Side-chain edits to a nanobody against a DUF4258 protein

The target was a DUF4258 domain-containing protein from an unclassified Nitrospira, possibly just one domain of it.

Target sequence: MVRCDQESDEGKNPPALSVTDISALARAVLEGSCSLIPTDHFKKRSRERDFSVQDALEVFHTGTVSSAPIWNDKTKSWNYDIAGIDLNGDELTVRVAPSKQGLVLVTAF

Starting nanobody, numbered sequentially along the chain: QVQLQESGGGLVQAGGSLRLSCAASGSFGSIYFAGWYRQAPGKEREFVAGINSNGRTYYADSVKGRFTISRDNDTVYLQMNSLKPEDTAVYYCAAEIIRKRSGDVYRIYWGQGTQVTVSS

Structure prediction before any mutation:
């Protein structure tokens, strides 16, 4: 079973995950082994831009990690961009962060 | 836990029709999105059709105009018309289920699959 957890020591910033690790987490989400957790910001953006959680899942299927790790001080986590094609055939980049449950959907653009 | 059960597959001649059903059962909150995927031997699983909680539908280009997805509560249907041999595959139902409050946590669930075989 693919692990959903980031490697971490409680109270310490986790190390950045590799592209391979993020791709494996996205695959685990697609397989149903891990969860997706949309943030309030992601939900707001999705309403504004008329896309959805299933469009993000399609991006996980069609896309690739497109960025170096991005440190987010607010959440004390590394963020990663996955760029792909959504269910309508449009380009969509989804910013994700690893969590104990799977992947947090931080935003999309 | 959530279980998805597909039915309605079978053998049909090219040009024929089949209607697939997917029933969701178990303990779950609400279905956000439900859809159908298919996998032919030696190929990757691919999206076929989906329907979200607002009733918006999505179709792969290869099935547009021939397949229609619909939903009645916790059952999702795929009407497949004008079937072609290249539609031969195991068809899987998938559902994105929102689990519990205090922030939406989504999990995808898969059925066991139903075989569709289209002969020429």
């Amino acid at each position: 079973m693919v692990r959903c957890d980031q490697e971490s020591d409680e109270g310490k910033n986790p190390p950045a995950l590799s592209v391979t690790d993020i791709s494996a987490l996205a695959r685990a989400v697609l397989e149903g082994s891990c969860s997706l957790i949309p943030t309030d910001h992601f939900k707001k953006r999705s309403r504004e831009r008329d896309f959805s959680v299933q469009d993000a899942l399609e991006v996980f299927h069609t896309g690739t990690v497109s960025s170096a790790p991005i440190w987010n001080d607010k959440t004390k986590s590394w963020n990663y961009d996955i760029a792909g094609i959504d269910l309508n055939g449009d380009e969509l980049t989804v910013r994700v962060a690893p969590s104990k449950q799977g992947l947090v959907l931080v935003t999309a653009f | 836990q959530v279980q998805l059960q597909e039915s309605g597959g079978g053998l049909v001649q090219a040009g024929g029709s089949l209607r697939l059903s997917c029933a969701a059962s178990g303990s779950f909150g609400s279905i956000y999105f439900a859809g159908w995927y298919r996998q032919a031997p030696g190929k990757e699983r691919e999206f076929v059709a989906g329907i979200n909680s607002n009733g918006r539908t999505y179709y792969a280009d290869s099935v547009k105009g021939r397949f229609t997805i619909s939903r009645d509560n916790d059952t999702v249907y795929l009407q497949m018309n004008s079937l072609k041999p290249e539609d031969t595959a195991v068809y899987y139902c998938a559902a994105e289920i929102i689990r519990k409050r205090s922030g939406d946590v989504y999990r995808i669930y898969w059925g066991q699959g139903t075989q569709v075989t289209v002969s020429s």

All structures and binding outcomes here were predicted by computer, not measured.

1. Modeling suggested that, with E96Y+D104W+R107Y, the binder lost much of its starting affinity. No reliable pose emerged. In CDR3, Glu96 had rested against target Gln54 and Leu57, Asp104 had formed a salt bridge with target Lys43, and Arg107 had hydrogen-bonded to the target's Gly32 backbone. Three aromatic rings probably suited these charged positions poorly.

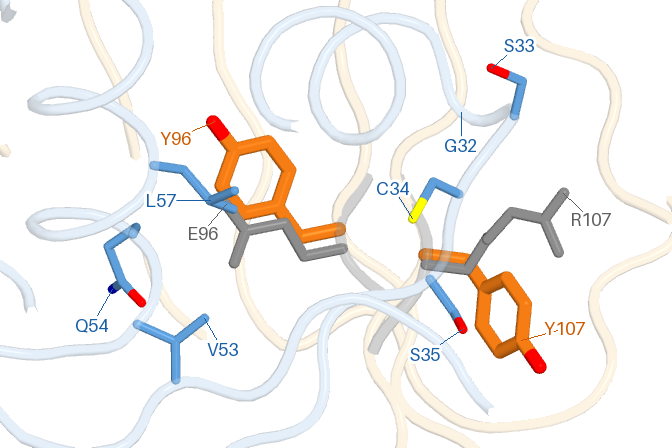
R107Y and E96Y near target Gly32, Gln54 and Leu57, with old side chains gray, new ones orange and target residues blue. In every panel, a dashed line is a polar contact in that particular model; some don't hold up in repeat predictions, and the text doesn't count them.

2. Computed against the working design, still the starting sequence, Y32K+R56N+V105S was strongly negative for binding. The complex became uncertain. The edits removed a CDR1 ring beside target Ser52 and Val53, a CDR2 charge paired with target Asp50, and a nonpolar CDR3 contact with target Ile37. Any could have mattered.

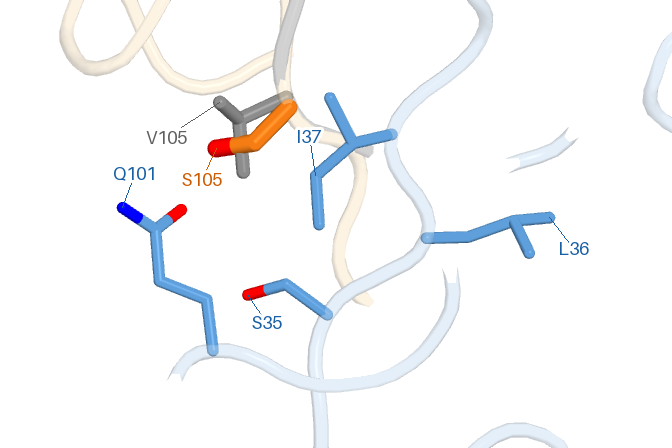
V105S near target Ser35, Leu36 and Ile37.

3. Consider Y58Q+D104Y+R107S, which hurt predicted binding badly. The model could not place the binder with confidence. CDR2 gave up the ring lying against target Leu87, while CDR3 again lost the side chains that engaged target Lys43 and Gly32.

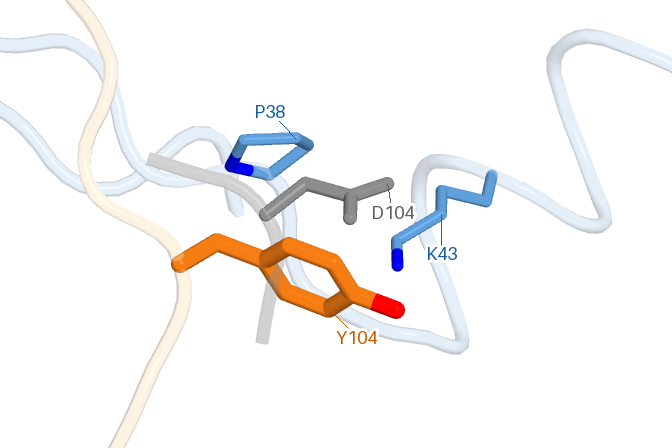
D104Y near target Pro38 and Lys43, with the variant laid onto the earlier design's pose.

4. With R56K+E96L+I108L, the modeled affinity rose greatly, and this became the working design. Lys56 kept the salt bridge to target Asp50. Leu96 lay against target Val53 and Leu57, Leu108 touched target Leu57 as well as Leu30, and binder Tyr58 gained a hydrogen bond to target Gln54. Replacing a carboxylate with leucine beside this nonpolar helical surface plausibly helped, though no edit was tested alone.

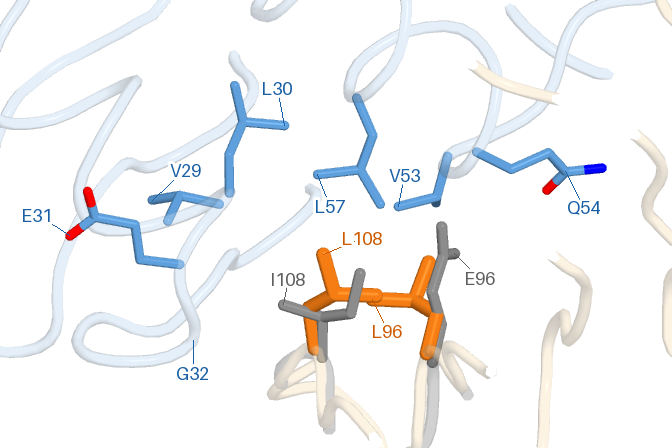
I108L and E96L near target Leu30, Val53 and Leu57.

5. Relative to the new working design, F33Y+Y58L+Y106A was computed to be negative for binding. In CDR1, Tyr33 touched target Val53 and Gln54 but no longer Leu87. Leu58 still reached target Leu87 but could not hydrogen-bond to Gln54. In CDR3, Ala106 kept its backbone bond to target Leu36 but lost the ring's contacts with Leu36, Pro38 and Val53, suggesting that backbone pairing was only part of this position's job.

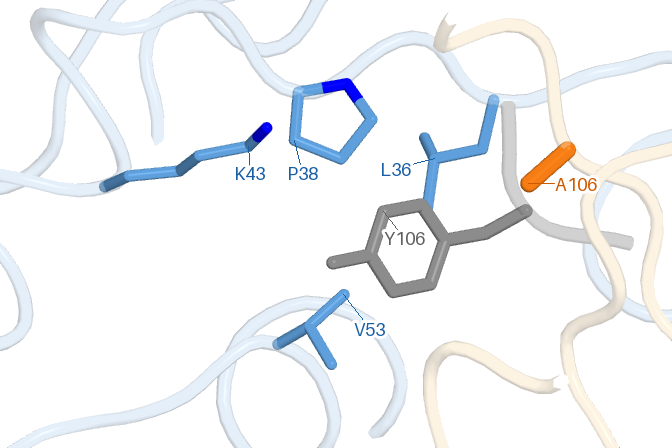
Y106A near target Leu36, Pro38 and Val53.

6. Next came F33W+L96K+R107N, which sharply weakened predicted binding. No dependable pose remained. Lys96 brought charge to the position facing target Val53 and Leu57, Trp33 added bulk, and Asn107 may have been too short to match arginine's bonds to the target backbone at Gly32 and Ser33.

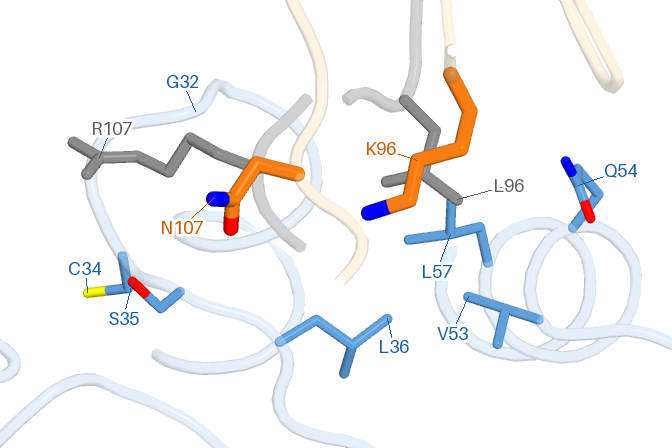
R107N and L96K near target Gly32, Val53 and Leu57.

7. Modeling indicated that Y32R+Y58G+L96I cost the binder affinity. Arg32 and Gly58 made no lasting contact, whereas the tyrosines had covered target Val53, Gln54 and Leu87. Ile96 kept target Leu57 but traded Val53 for Gln54. Thinner coverage of target Val53 and Leu87 was a likely cause.

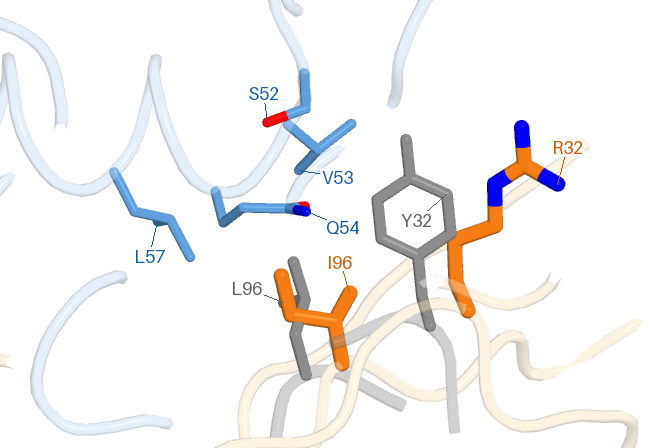
L96I and Y32R near target Val53, Gln54 and Leu57.

8. For Y32F+Y106P+L108P, the computed outcome was strongly negative, with no trustworthy pose. Phe32 dropped only a hydroxyl, but proline restricts the backbone and lacks an amide hydrogen. The two prolines could have disrupted CDR3's pairing with target Leu36 and its contacts with Leu30 and Leu57.

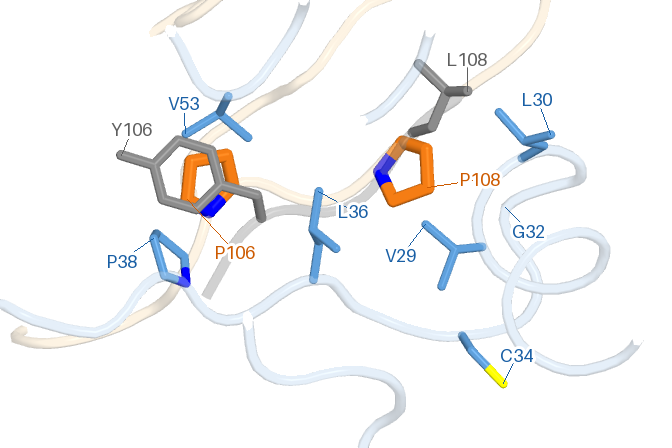
Y106P and L108P near target Leu30, Leu36 and Pro38, with the variant laid onto the earlier design's pose.

9. Take F33S+K56L+Y106S, which greatly reduced predicted binding. The pose shifted. Binder Ser33 hydrogen-bonded to target Gln54 and Ser106 to the target backbone at Ser35, but the rings' contacts with target Leu87, Pro38 and Val53 vanished. Leu56 could not pair with target Asp50. New hydrogen bonds apparently did not repay these losses.

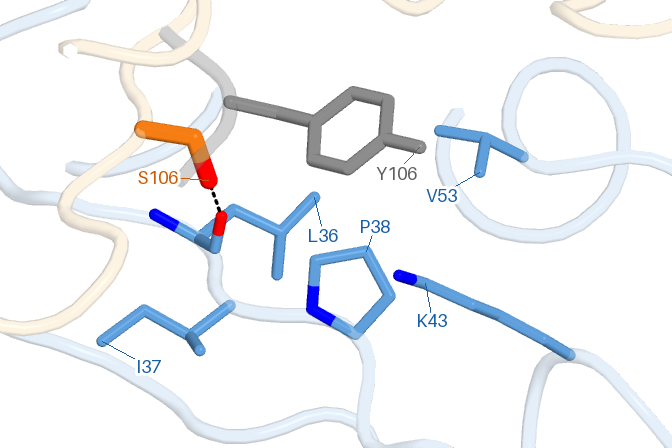
Y106S near target Leu36, Pro38 and Val53.

10. Upon F33S+Y106R+L108I, the binder was predicted to lose much affinity. Its placement was unresolved. The same two rings were gone, one replaced by a charge where target Pro38 and Val53 offered nonpolar surface. This probably mattered more than restoring Ile108, which the starting design had tolerated.

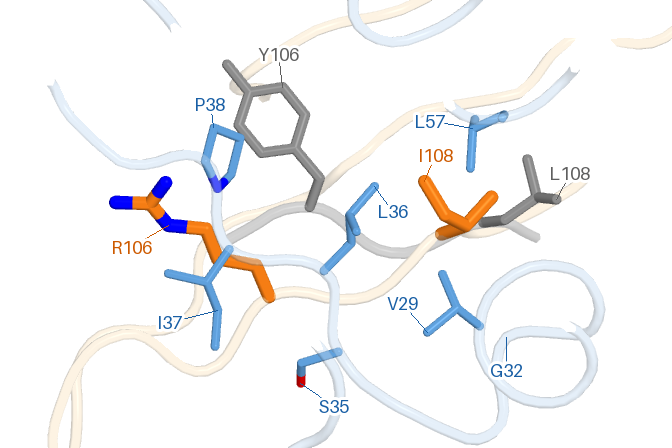
Y106R and L108I near target Leu36, Pro38 and Leu57.

11. Computed against the working design, N52S+Y58D+L96W was far worse for binding. The model settled on no credible complex. In CDR2, Asn52 had only grazed target Gln54. Likelier culprits were Asp58, a charge replacing the ring on target Leu87, and Trp96, perhaps too large beside target Val53 and Leu57.

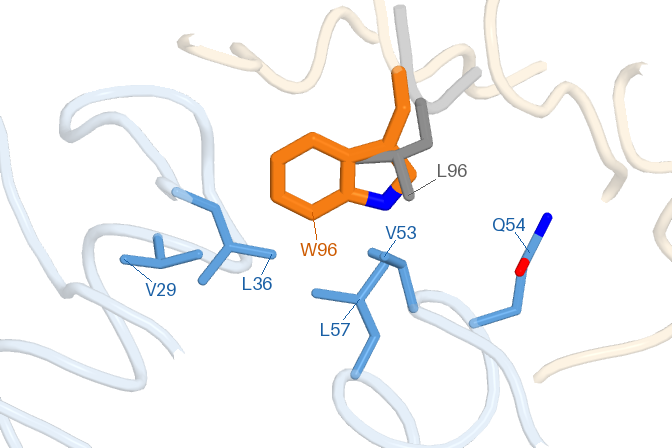
L96W near target Val53, Gln54 and Leu57.

12. Turn to Y32L+L96T+V105M, which lowered predicted binding. Met105 extended beyond target Ile37 to Ser35 and Gln101, but Leu32 lost target Val53. Thr96 hydrogen-bonded to target Gln54 instead of covering Val53 and Leu57, while binder Tyr58 lost its own bond to Gln54. The losses along the helix seemed to outweigh methionine's reach.

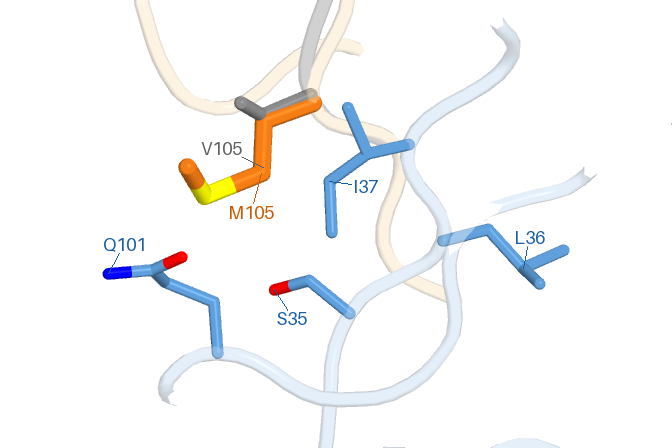
V105M near target Ser35, Ile37 and Gln101.

13. Modeling suggested a large loss of affinity with K56Y+Y58R+L96P. Tyr56 exchanged the salt bridge to target Asp50 for contact with Asn88. Arg58 formed a new bridge to target Glu58 and still touched Leu87, and Pro96 met target Val53, Gln54 and Leu57. Binder Tyr32 left target Val53, and framework Arg45 lost a hydrogen bond to target His61, but the contacts did not fully explain so large a drop.

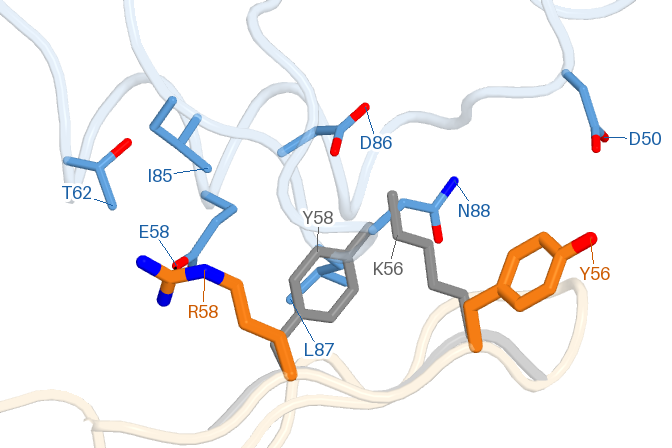
Y58R and K56Y near target Asp50, Glu58, Leu87 and Asn88, with the old binder laid onto the new pose.

14. The computed outcome of Y32T+L96P+V105L was strongly negative for binding. Leu105 reached target Ser35, Ile37 and Gln101, as methionine had. However, Thr32 only brushed target Gln54, and Pro96 touched Gln54 alone. Neither covered target Val53 or Leu57, which again pointed to the value of that patch.

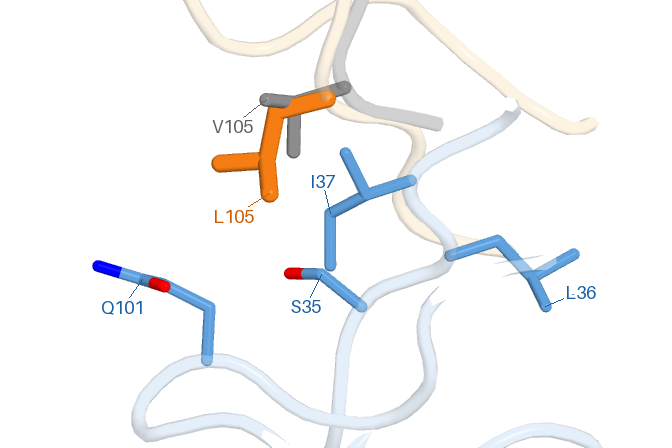
V105L near target Ser35, Ile37 and Gln101.

15. Now consider N52S+I98L+V105I, which improved predicted binding and became the working design. Binder Ser52 grazed target Gln54, as asparagine had, and CDR3 position 98 still made no persistent contact. Ile105 lightly touched target Ser35, Leu36 and Ile37, while its neighbors Tyr106 and Arg107 each lost some packing. The contacts did not explain the gain.

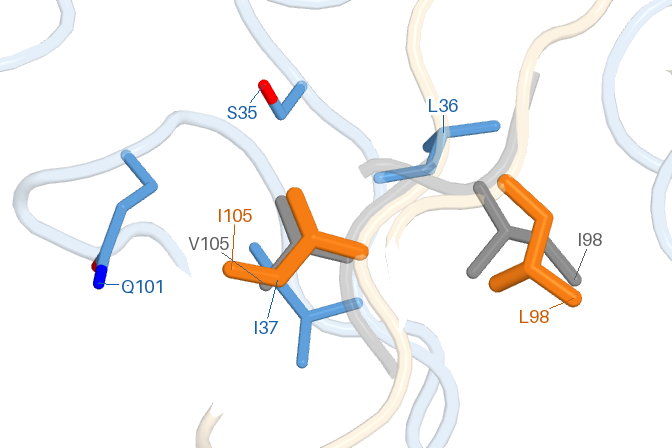
V105I and I98L, with target Ser35, Leu36, Ile37 and Gln101.

16. With I105P+Y106K+R107S, the modeled affinity fell far below that of the new working design. No convincing pose was found. Proline may have distorted the stretch paired with target Leu36, while the other edits removed the ring on target Pro38 and Val53 and the arginine bonded to target Gly32 and Ser33.

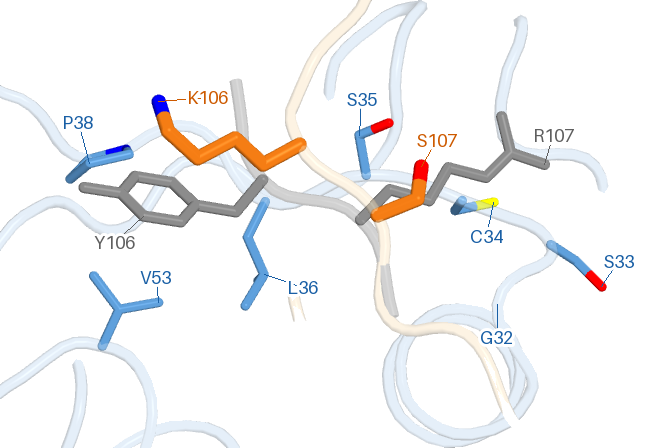
Y106K and R107S near target Gly32, Ser33, Pro38 and Val53, with the variant laid onto the earlier design's pose.

17. Compared with the working design, Y32N+K100S+Y106L was computed to weaken binding. Leu106 preserved the backbone bond to target Leu36 and the contacts with Pro38 and Val53. CDR3 position 100 had no stable contact before or after. Asn32 only skimmed target Val53 and Gln54, and Asp104 lost packing against target Lys43, so the cost may have arisen there.

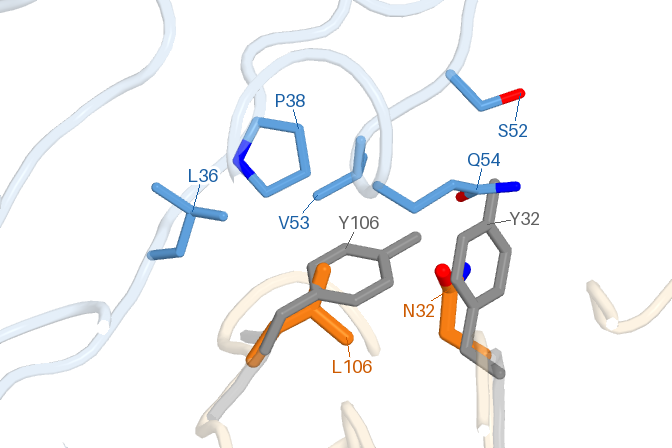
Y106L and Y32N near target Leu36, Pro38 and Val53.

18. Consider F33N+L96Y+Y106H, which severely hurt predicted binding. The binder's position was uncertain. Asn33 and His106 brought more polar groups to sites facing target Leu87 and Pro38. Tyr96, as in trial 1, may have been too bulky beside target Leu57.

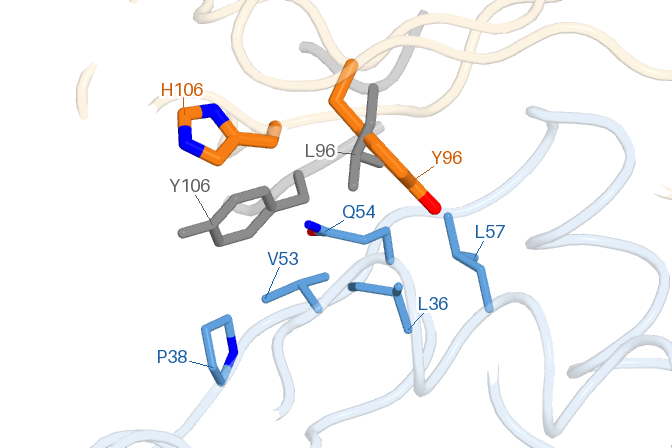
L96Y and Y106H near target Pro38, Val53 and Leu57, with the variant laid onto the earlier design's pose.

The best design came from trial 15 and carried N52S+R56K+E96L+I98L+V105I+I108L. It had a confidently modeled interface and far better predicted binding than the start.

Final sequence: QVQLQESGGGLVQAGGSLRLSCAASGSFGSIYFAGWYRQAPGKEREFVAGISSNGKTYYADSVKGRFTISRDNDTVYLQMNSLKPEDTAVYYCAALILRKRSGDIYRLYWGQGTQVTVSS

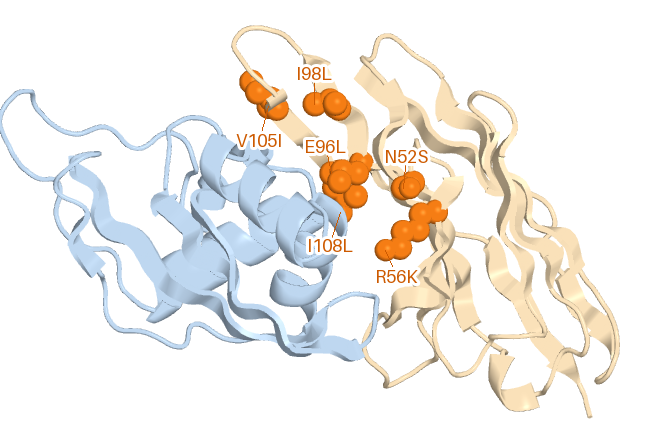
The whole final complex, with the target pale blue, the binder pale orange and side chains that differ from the start as orange spheres.

The predictions favored nonpolar cover for the target's helical Leu30, Val53 and Leu57, supplied by binder Leu108, Leu96 and Tyr32. Target Leu87 was met by binder Phe33, Phe47 and Tyr58, the last also hydrogen-bonding to target Gln54. Binder Tyr106 combined backbone pairing to target Leu36 with a ring against Pro38 and Val53, next to a modest aliphatic residue at binder position 105.

The favored polar partners were binder Asp104 for target Lys43, Arg107 for the target's Gly32 and Ser33 backbone, and framework Arg45 and Trp110 for hydrogen bonds to target His61 and Leu30. Binder position 56 stayed positive, although its bridge to target Asp50 was not among the final contacts.

Since edits always came in groups, the warnings are inferences. The predictions disfavored charge or large rings at binder position 96, prolines in the contacting parts of CDR3, loss of Asp104 or Arg107, and trading the binder's aromatic contacts for small or polar side chains, even when these made new hydrogen bonds.